Tuning a nanobody against a tail assembly chaperone

The target is a tail assembly chaperone, possibly a single domain of it: MSTQIEVTMRDGTTHTVEVINPDRVRWDRTAHRHKWPKFSEVPFWGMTFWAYAAMTRLGLYSDTWEQFSDVDCIDVYGEADDEATELDPTRPTAPLEP

The starting nanobody, numbered sequentially rather than by an antibody scheme: QVQLVESGGGLVQAGGSLRLSCAASGITFSRYFFGWYRQAPGKERELVAGIGPSGGLKYYADSVKGRFTISRDNAKNTVYLQMNSLKPEDTAVYYCAAYEGPFSPPTYWGQGTQVTVSS

Predicted structure:
């Protein structure tokens, strides 16, 4: 599950980051520790956290998750998928895929 | 007064396609996050796909990637789930859900529409 997410910040800057497995693991561990709802219940929370984790890993952001999520990040764009673009509906989805 | 109404379910052969619709009323549609969930008998409800207010942030469960496409039409206050290459394991009641914010579980749920995929 590799994803490119565009993050729009309150100061008007934007960043495009690739979410990688360490970012997803950080969500899993953080959510477990804080007893946050499962990703499937709060997917937009989860994806925003992935963006936060990626931005901190890349040195593009250094404040807390609360500062990011409550204040500094105003929008997130992208797809939770390792394709550079949205999943192409022309992809082979014949019964052979599972 | 918030109302989500799903349609487009039915019986379909494996390998077939269906398009689900979720018509929303009583909200400022363009500001809401939406998800499609499904629940088969005896199973936990699972998230299938999600879409953010701009339509730019999307999520797909691994089991449906490449087969299902979520979209929204803000002019029609409707969310769609295009389901291609359907499998018997996709058989479930599909629910539309709306989120009041990005950091909360869904606040509003539709009544569900049955999708049955025969082999």

All the structures and outcomes here come from computation, and none has been measured.

Step 1 is S54Y, and with it in place, predicted binding falls. S54, in CDR2, only brushes the target's Y77. The tyrosine grazes the target's D75 and D88 instead, and the whole pose shifts. The binder's K58 picks up a salt bridge with the target's D81, but that seems not to pay for accommodating a large ring. The starting design remains the baseline.

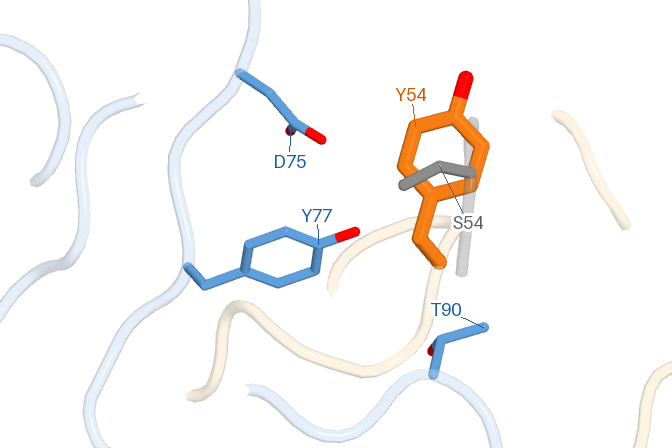
S54Y near the target's D75, Y77 and T90, with the old side chain in gray, the new one in orange and target residues in blue. The close-ups each come from a single predicted structure, whose polar contacts are dashed; a bond that most other predictions lack is treated as absent in the text.

Step 2, variant I51T+P102L, scored against the target: a large loss in predicted affinity. I51 in CDR2 had only a glancing contact with the target's F44, while P102 in CDR3 made a backbone hydrogen bond with the target's W45. The variant has no reliable pose. Threonine might weaken the nanobody's packing, or leucine might relax a loop that proline held in shape, but the two can't be separated. Both swaps are dropped.

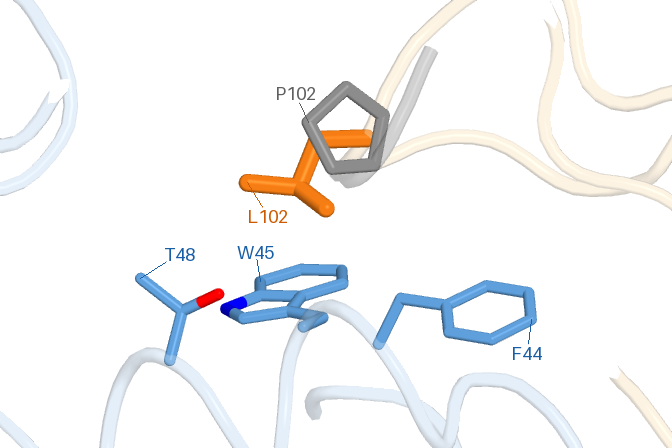
P102L with the target's F44, W45 and T48.

In step 3, the modelled grip of the F34R variant loosens sharply. F34 in CDR1 hardly meets the target's F44, yet with arginine there the complex can't be placed with confidence. This position usually faces a nanobody's core, so I suspect the cost of burying a charge. F34 stays.

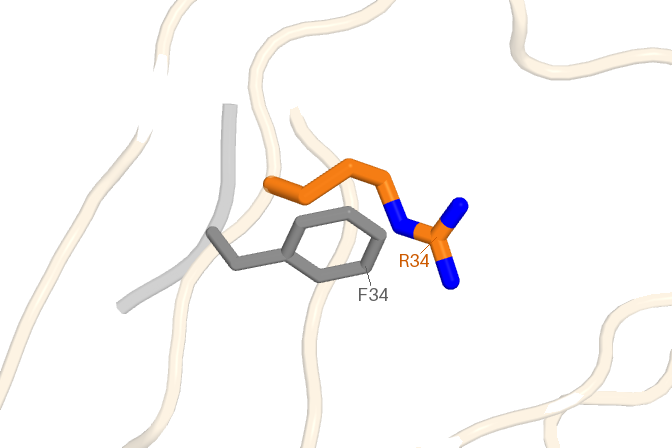
F34R, with no target residue near enough to be drawn.

In step 4, the F103V variant of the binder loses much of its predicted affinity. F103 in CDR3 lies against the target's W45, T48, W65 and S69, a helical patch rich in aromatic surface. Valine leaves no dependable pose, probably because a short, branched side chain can't cover what the ring did. The baseline is unchanged.

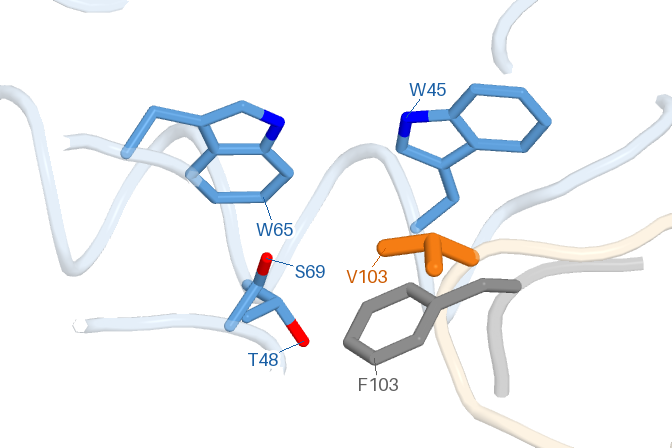
F103V among the target's W45, T48, W65 and S69.

Step 5 is S104A, and computed binding stays about level. This CDR3 serine skims the target's E41 and V42. Alanine does the same and also brushes the target's W45, so the hydroxyl appears to contribute little. With nothing gained, the baseline keeps serine.

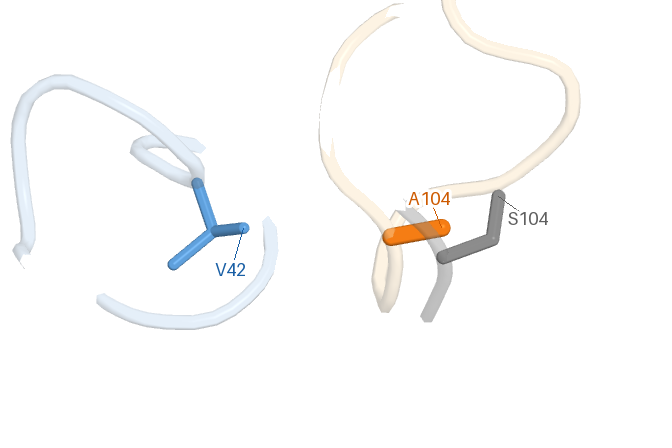
S104A beside the target's V42.

Step 6 tries Y99P: a large loss in predicted affinity. Y99 in CDR3 rests on the target's P43 and F44, both good partners for an aromatic ring. With proline, no convincing pose emerges. It removes the ring and restricts the backbone, and either could be responsible. Y99 is retained.

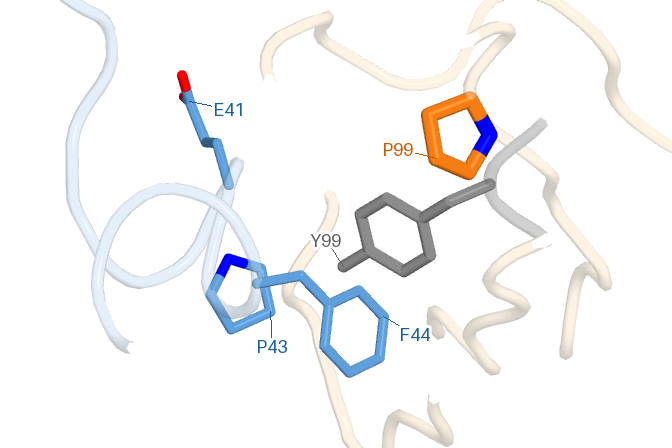
Y99P with the target's E41, P43 and F44.

In step 7, the grip of the F33D+G56R variant is predicted to tighten. In CDR1, D33 still sits against the target's F44, as the phenylalanine did. In CDR2, R56 keeps glycine's backbone hydrogen bond to the target's G78 and adds a side chain lying against the target's Y77, a pairing that suits arginine. Nearby, the binder's Y59 gains contact with the target's D81 and D82, and the binder's Y60 forms a backbone hydrogen bond with the target's A80. CDR2 seems to settle more fully along the target's strand, though neither swap can be credited alone. Both go into the new baseline.

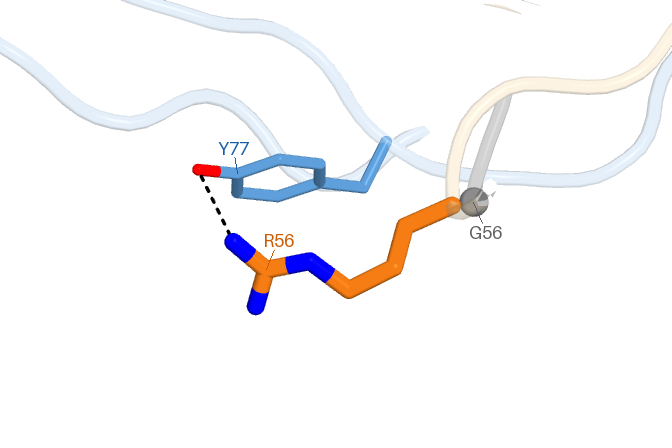
G56R next to the target's Y77.

In step 8, the P106H variant is predicted to lose a great deal of affinity. P106 in CDR3 makes only light contact with the target's E41, and histidine gives no trustworthy pose. So faint a contact doesn't explain the loss; perhaps the proline shapes the loop. The swap is discarded.

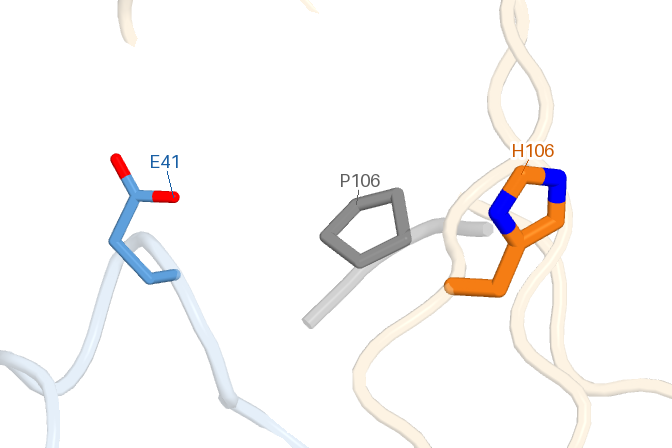
P106H near the target's E41, with the variant laid onto the earlier design's pose.

Step 9 puts F34M in place, and predicted binding holds roughly steady. Methionine grazes the target's F44 just as phenylalanine does. Set beside F34R, this suggests that the position needs a hydrophobic side chain, though not necessarily a ring. The baseline keeps F34.

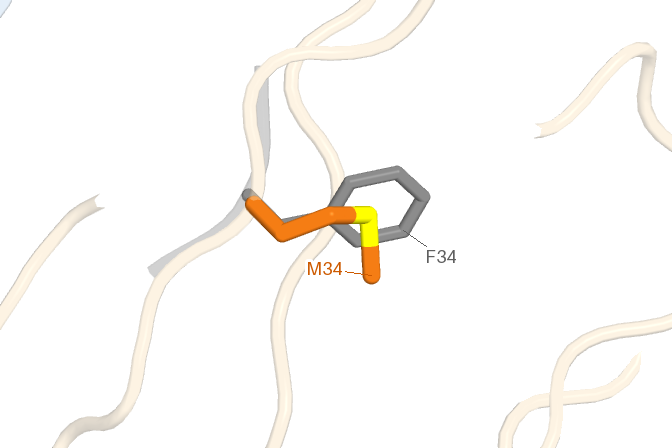
F34M, with no target residue within drawing range.

Step 10 scores R56T+F103S against the target: a large drop in computed affinity, with no reliable pose. Threonine replaces the arginine that lay on the target's Y77 and bonded through its backbone to G78. Serine removes the ring from the target's W45, T48, W65 and S69. Given F103V, losing that ring could be enough, so this says little about threonine at 56. Neither is kept.

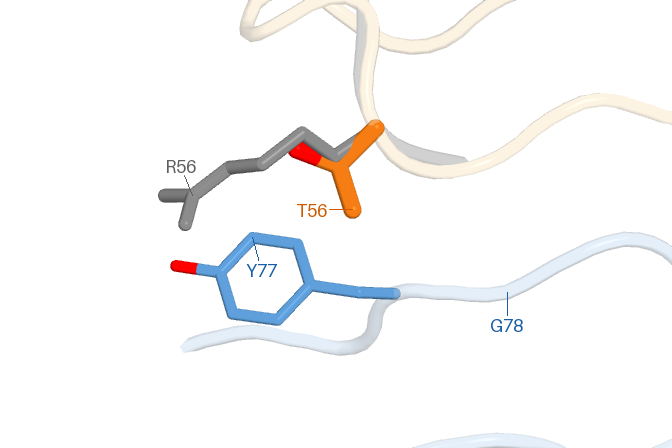
R56T with the target's Y77 and G78, the variant laid onto the earlier design's pose.

In step 11, the modelled grip of the S54A variant loosens. Serine's light touch on the target's Y77 disappears, and alanine finds no consistent partner. Since tyrosine also fared worse, a small polar side chain may suit this part of CDR2, although the contacts are too faint to show why. S54 stays.

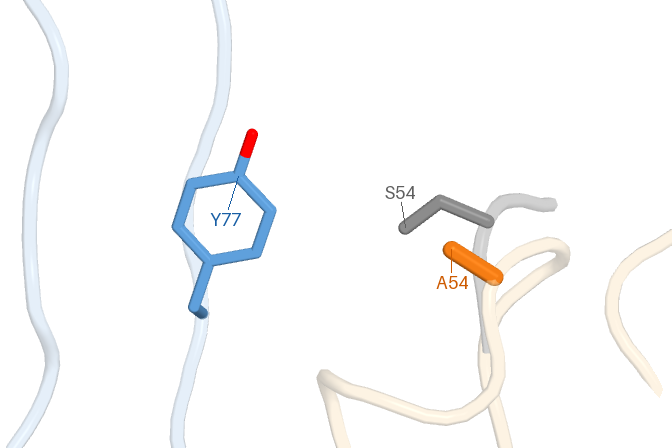
S54A beside the target's Y77.

In step 12, the F103Y variant gains a great deal of predicted affinity. Tyrosine meets the same target residues as phenylalanine: W45, T48, W65 and S69. It keeps the ring that valine and serine lacked, and its hydroxyl may suit the polar rim of the patch. No new hydrogen bond shows up, however, so the contacts don't account for the size of the gain. Y103 joins the baseline.

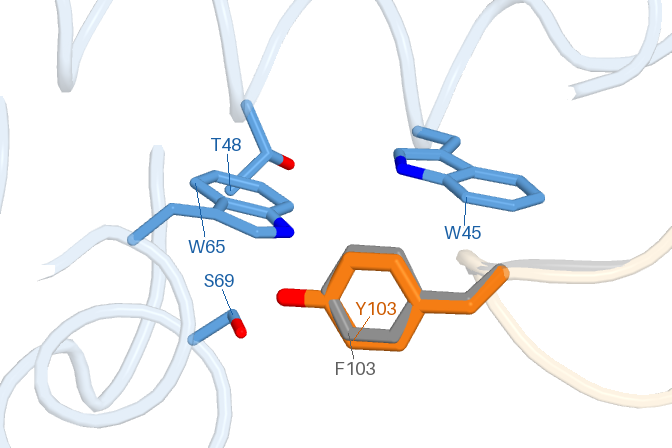
F103Y among the target's W45, T48, W65 and S69.

Step 13 is I51F+S54F, and with both in place, predicted binding falls steeply. The original CDR2 residues only brushed the target, I51 at F44 and S54 at Y77, and the variant can't be placed confidently. Two added rings may crowd the loop. That would agree with S54Y, but the blame can't be divided, and both swaps are dropped.

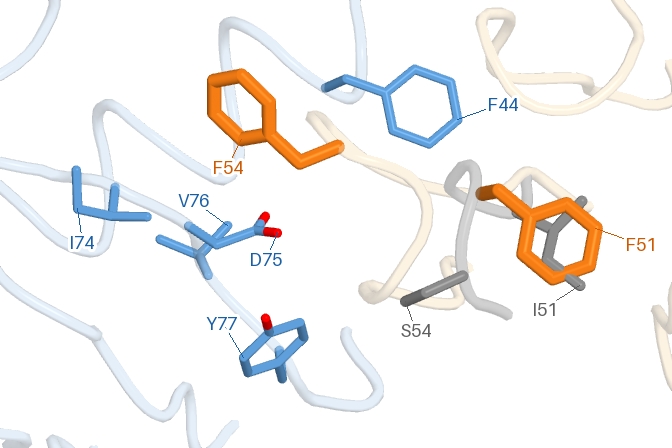
S54F+I51F with the target's F44, I74, D75, V76 and Y77, the variant laid onto the earlier design's pose.

Step 14, variant Y59R: a large loss in predicted affinity. Y59 in CDR2 spreads across the target's F39, M47, A80, D81 and D82. The two aspartates might look inviting for arginine, but no dependable pose results. The likelier need is a ring against the hydrophobic F39 and M47. The baseline stands.

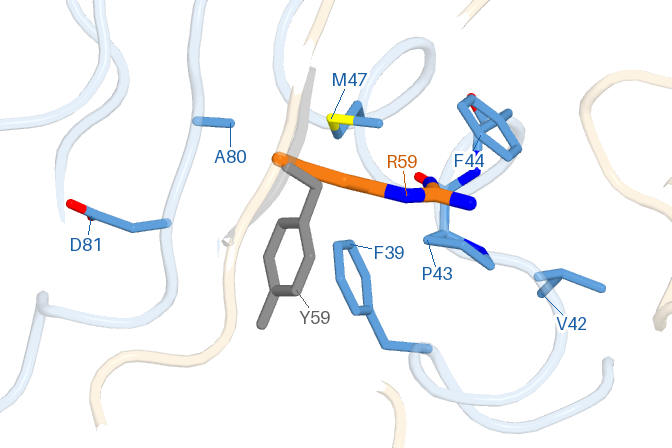
Y59R with the target's F39, V42, P43, F44, M47, A80 and D81, the variant laid onto the earlier design's pose.

In step 15, the grip of the G50F variant is expected to loosen. G50 in CDR2 scarcely reaches the target's F44, whereas phenylalanine presses against the target's P43, F44 and M47. That looks attractive, but the binder's D33 and Y99 both lose their packing on F44. A salt bridge that the baseline makes between the binder's R56 and the target's E6 goes too. The ring seems to displace its neighbors more than it fills a gap, and G50 stays.

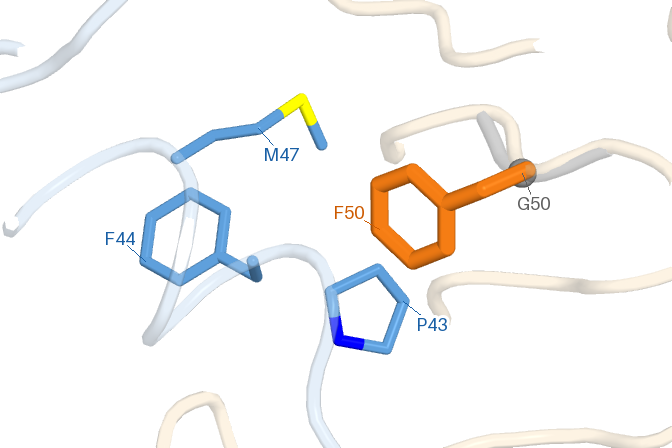
G50F against the target's P43, F44 and M47.

In step 16, the K58T+P106H variant loses predicted affinity heavily and has no convincing pose. K58 in CDR2 made backbone hydrogen bonds with the target's G78 and A80, and P106 skimmed the target's E41. Threonine could in principle keep those bonds, and P106H was already very damaging alone, so K58T can't be judged. Neither is carried forward.

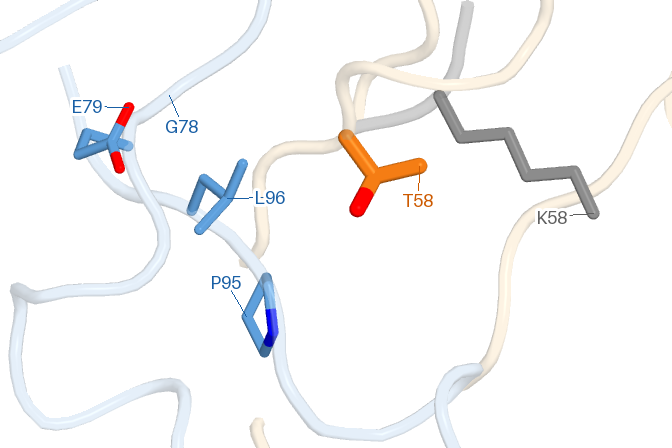
K58T with the target's G78, E79, P95 and L96.

Step 17 is D33E, and modelled binding stays about where it was. Glutamate lies against the target's F44 as aspartate does, with the same charge, so the extra length apparently matters little. The baseline keeps D33.

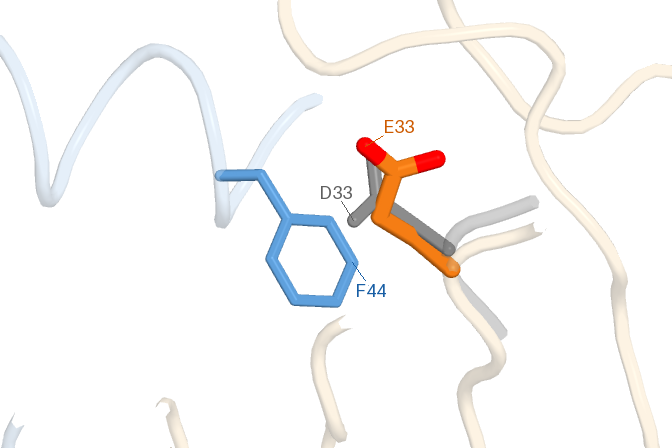
D33E beside the target's F44.

Step 18 scores Y59F against the target: a gain in predicted affinity. Phenylalanine covers the same target residues, F39, M47, A80, D81 and D82, so the contacts alone don't explain it. Tyrosine's hydroxyl may have been partly buried without a good partner. Together with Y59R, this points to a preference for a nonpolar ring. F59 enters the baseline.

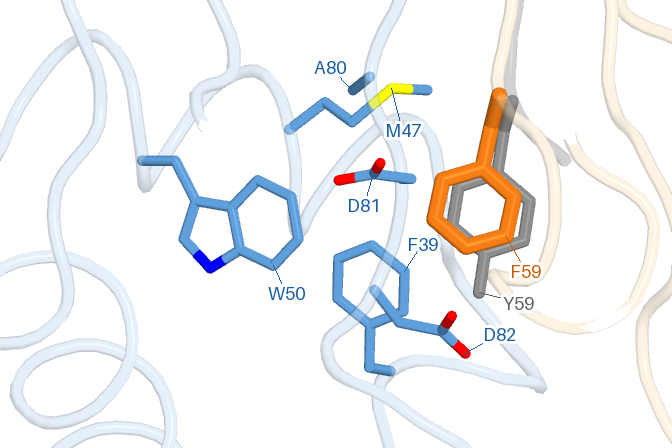
Y59F with the target's F39, M47, W50, A80, D81 and D82.

In step 19, the computed grip of the G52W variant loosens sharply. G52 in CDR2 only grazes the target's F44, while tryptophan packs against the target's F44 and V76. The binder's L57 gains contact with the target's G78, but the binder's R56 loses its salt bridge to the target's E6. As at position 50, added bulk seems to disturb the existing fit. The swap is dropped.

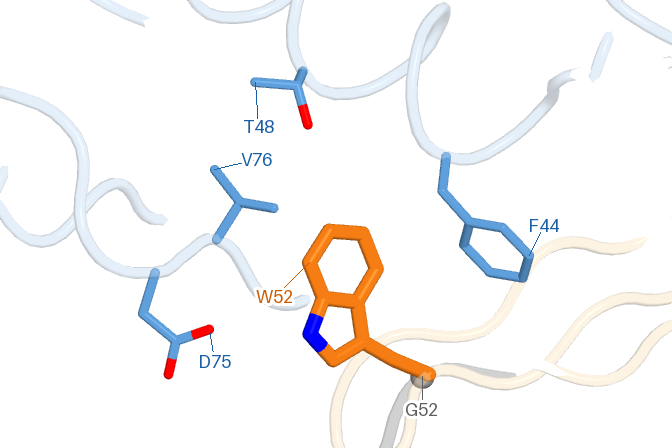
G52W with the target's F44, T48, D75 and V76.

The best design overall carries F33D+G56R+Y59F+F103Y. It has a confidently modelled interface and is predicted to bind far better than the start: QVQLVESGGGLVQAGGSLRLSCAASGITFSRYDFGWYRQAPGKERELVAGIGPSGRLKFYADSVKGRFTISRDNAKNTVYLQMNSLKPEDTAVYYCAAYEGPYSPPTYWGQGTQVTVSS

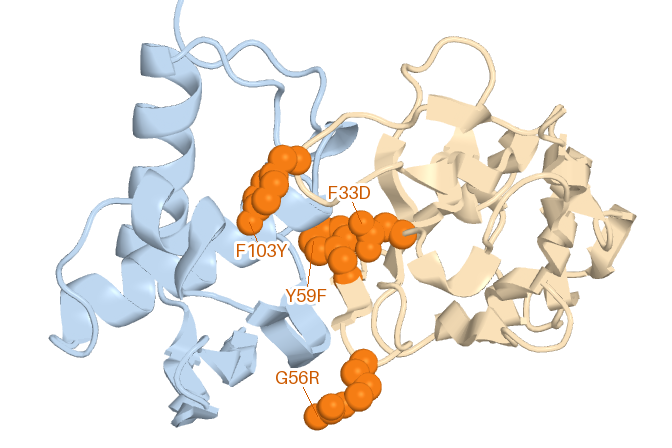
The final complex, with the target in pale blue, the binder in pale orange and side chains that differ from the start as orange spheres.

The predictions favor aromatic rings on the target's helical surface. In the binder, that means tyrosine at 103 against the target's W45, W65 and S69, phenylalanine at 59 against the target's F39 and M47, and Y99 against the target's P43 and F44. The hydroxyl is a local choice, preferred at 103 and better omitted at 59. The binder's P102 bonds through its backbone to the target's W45, while the binder's Y37, L47 and P105 cover the target's S40, P43 and V42.

Along the target's strand, the favored design uses backbone hydrogen bonds from the binder's R56, K58 and Y60 to the target's G78 and A80. The binder's L57 adds hydrophobic packing on the target's M47, V76 and Y77. Positive side chains meet acidic ones, with the binder's R56 reaching the target's E6 and the binder's K65 reaching the target's D81. Either acidic residue serves at binder position 33, although the benefit of D33 is never separated from that of R56.

The predictions also favor keeping the binder's glycines at 50 and 52, serine at 54, a hydrophobic residue at 34 and proline at 106. What to avoid is stripping the rings from 59, 99 or 103, putting a charge at 34, and forcing large side chains into the small positions of CDR2, even when they make new contacts.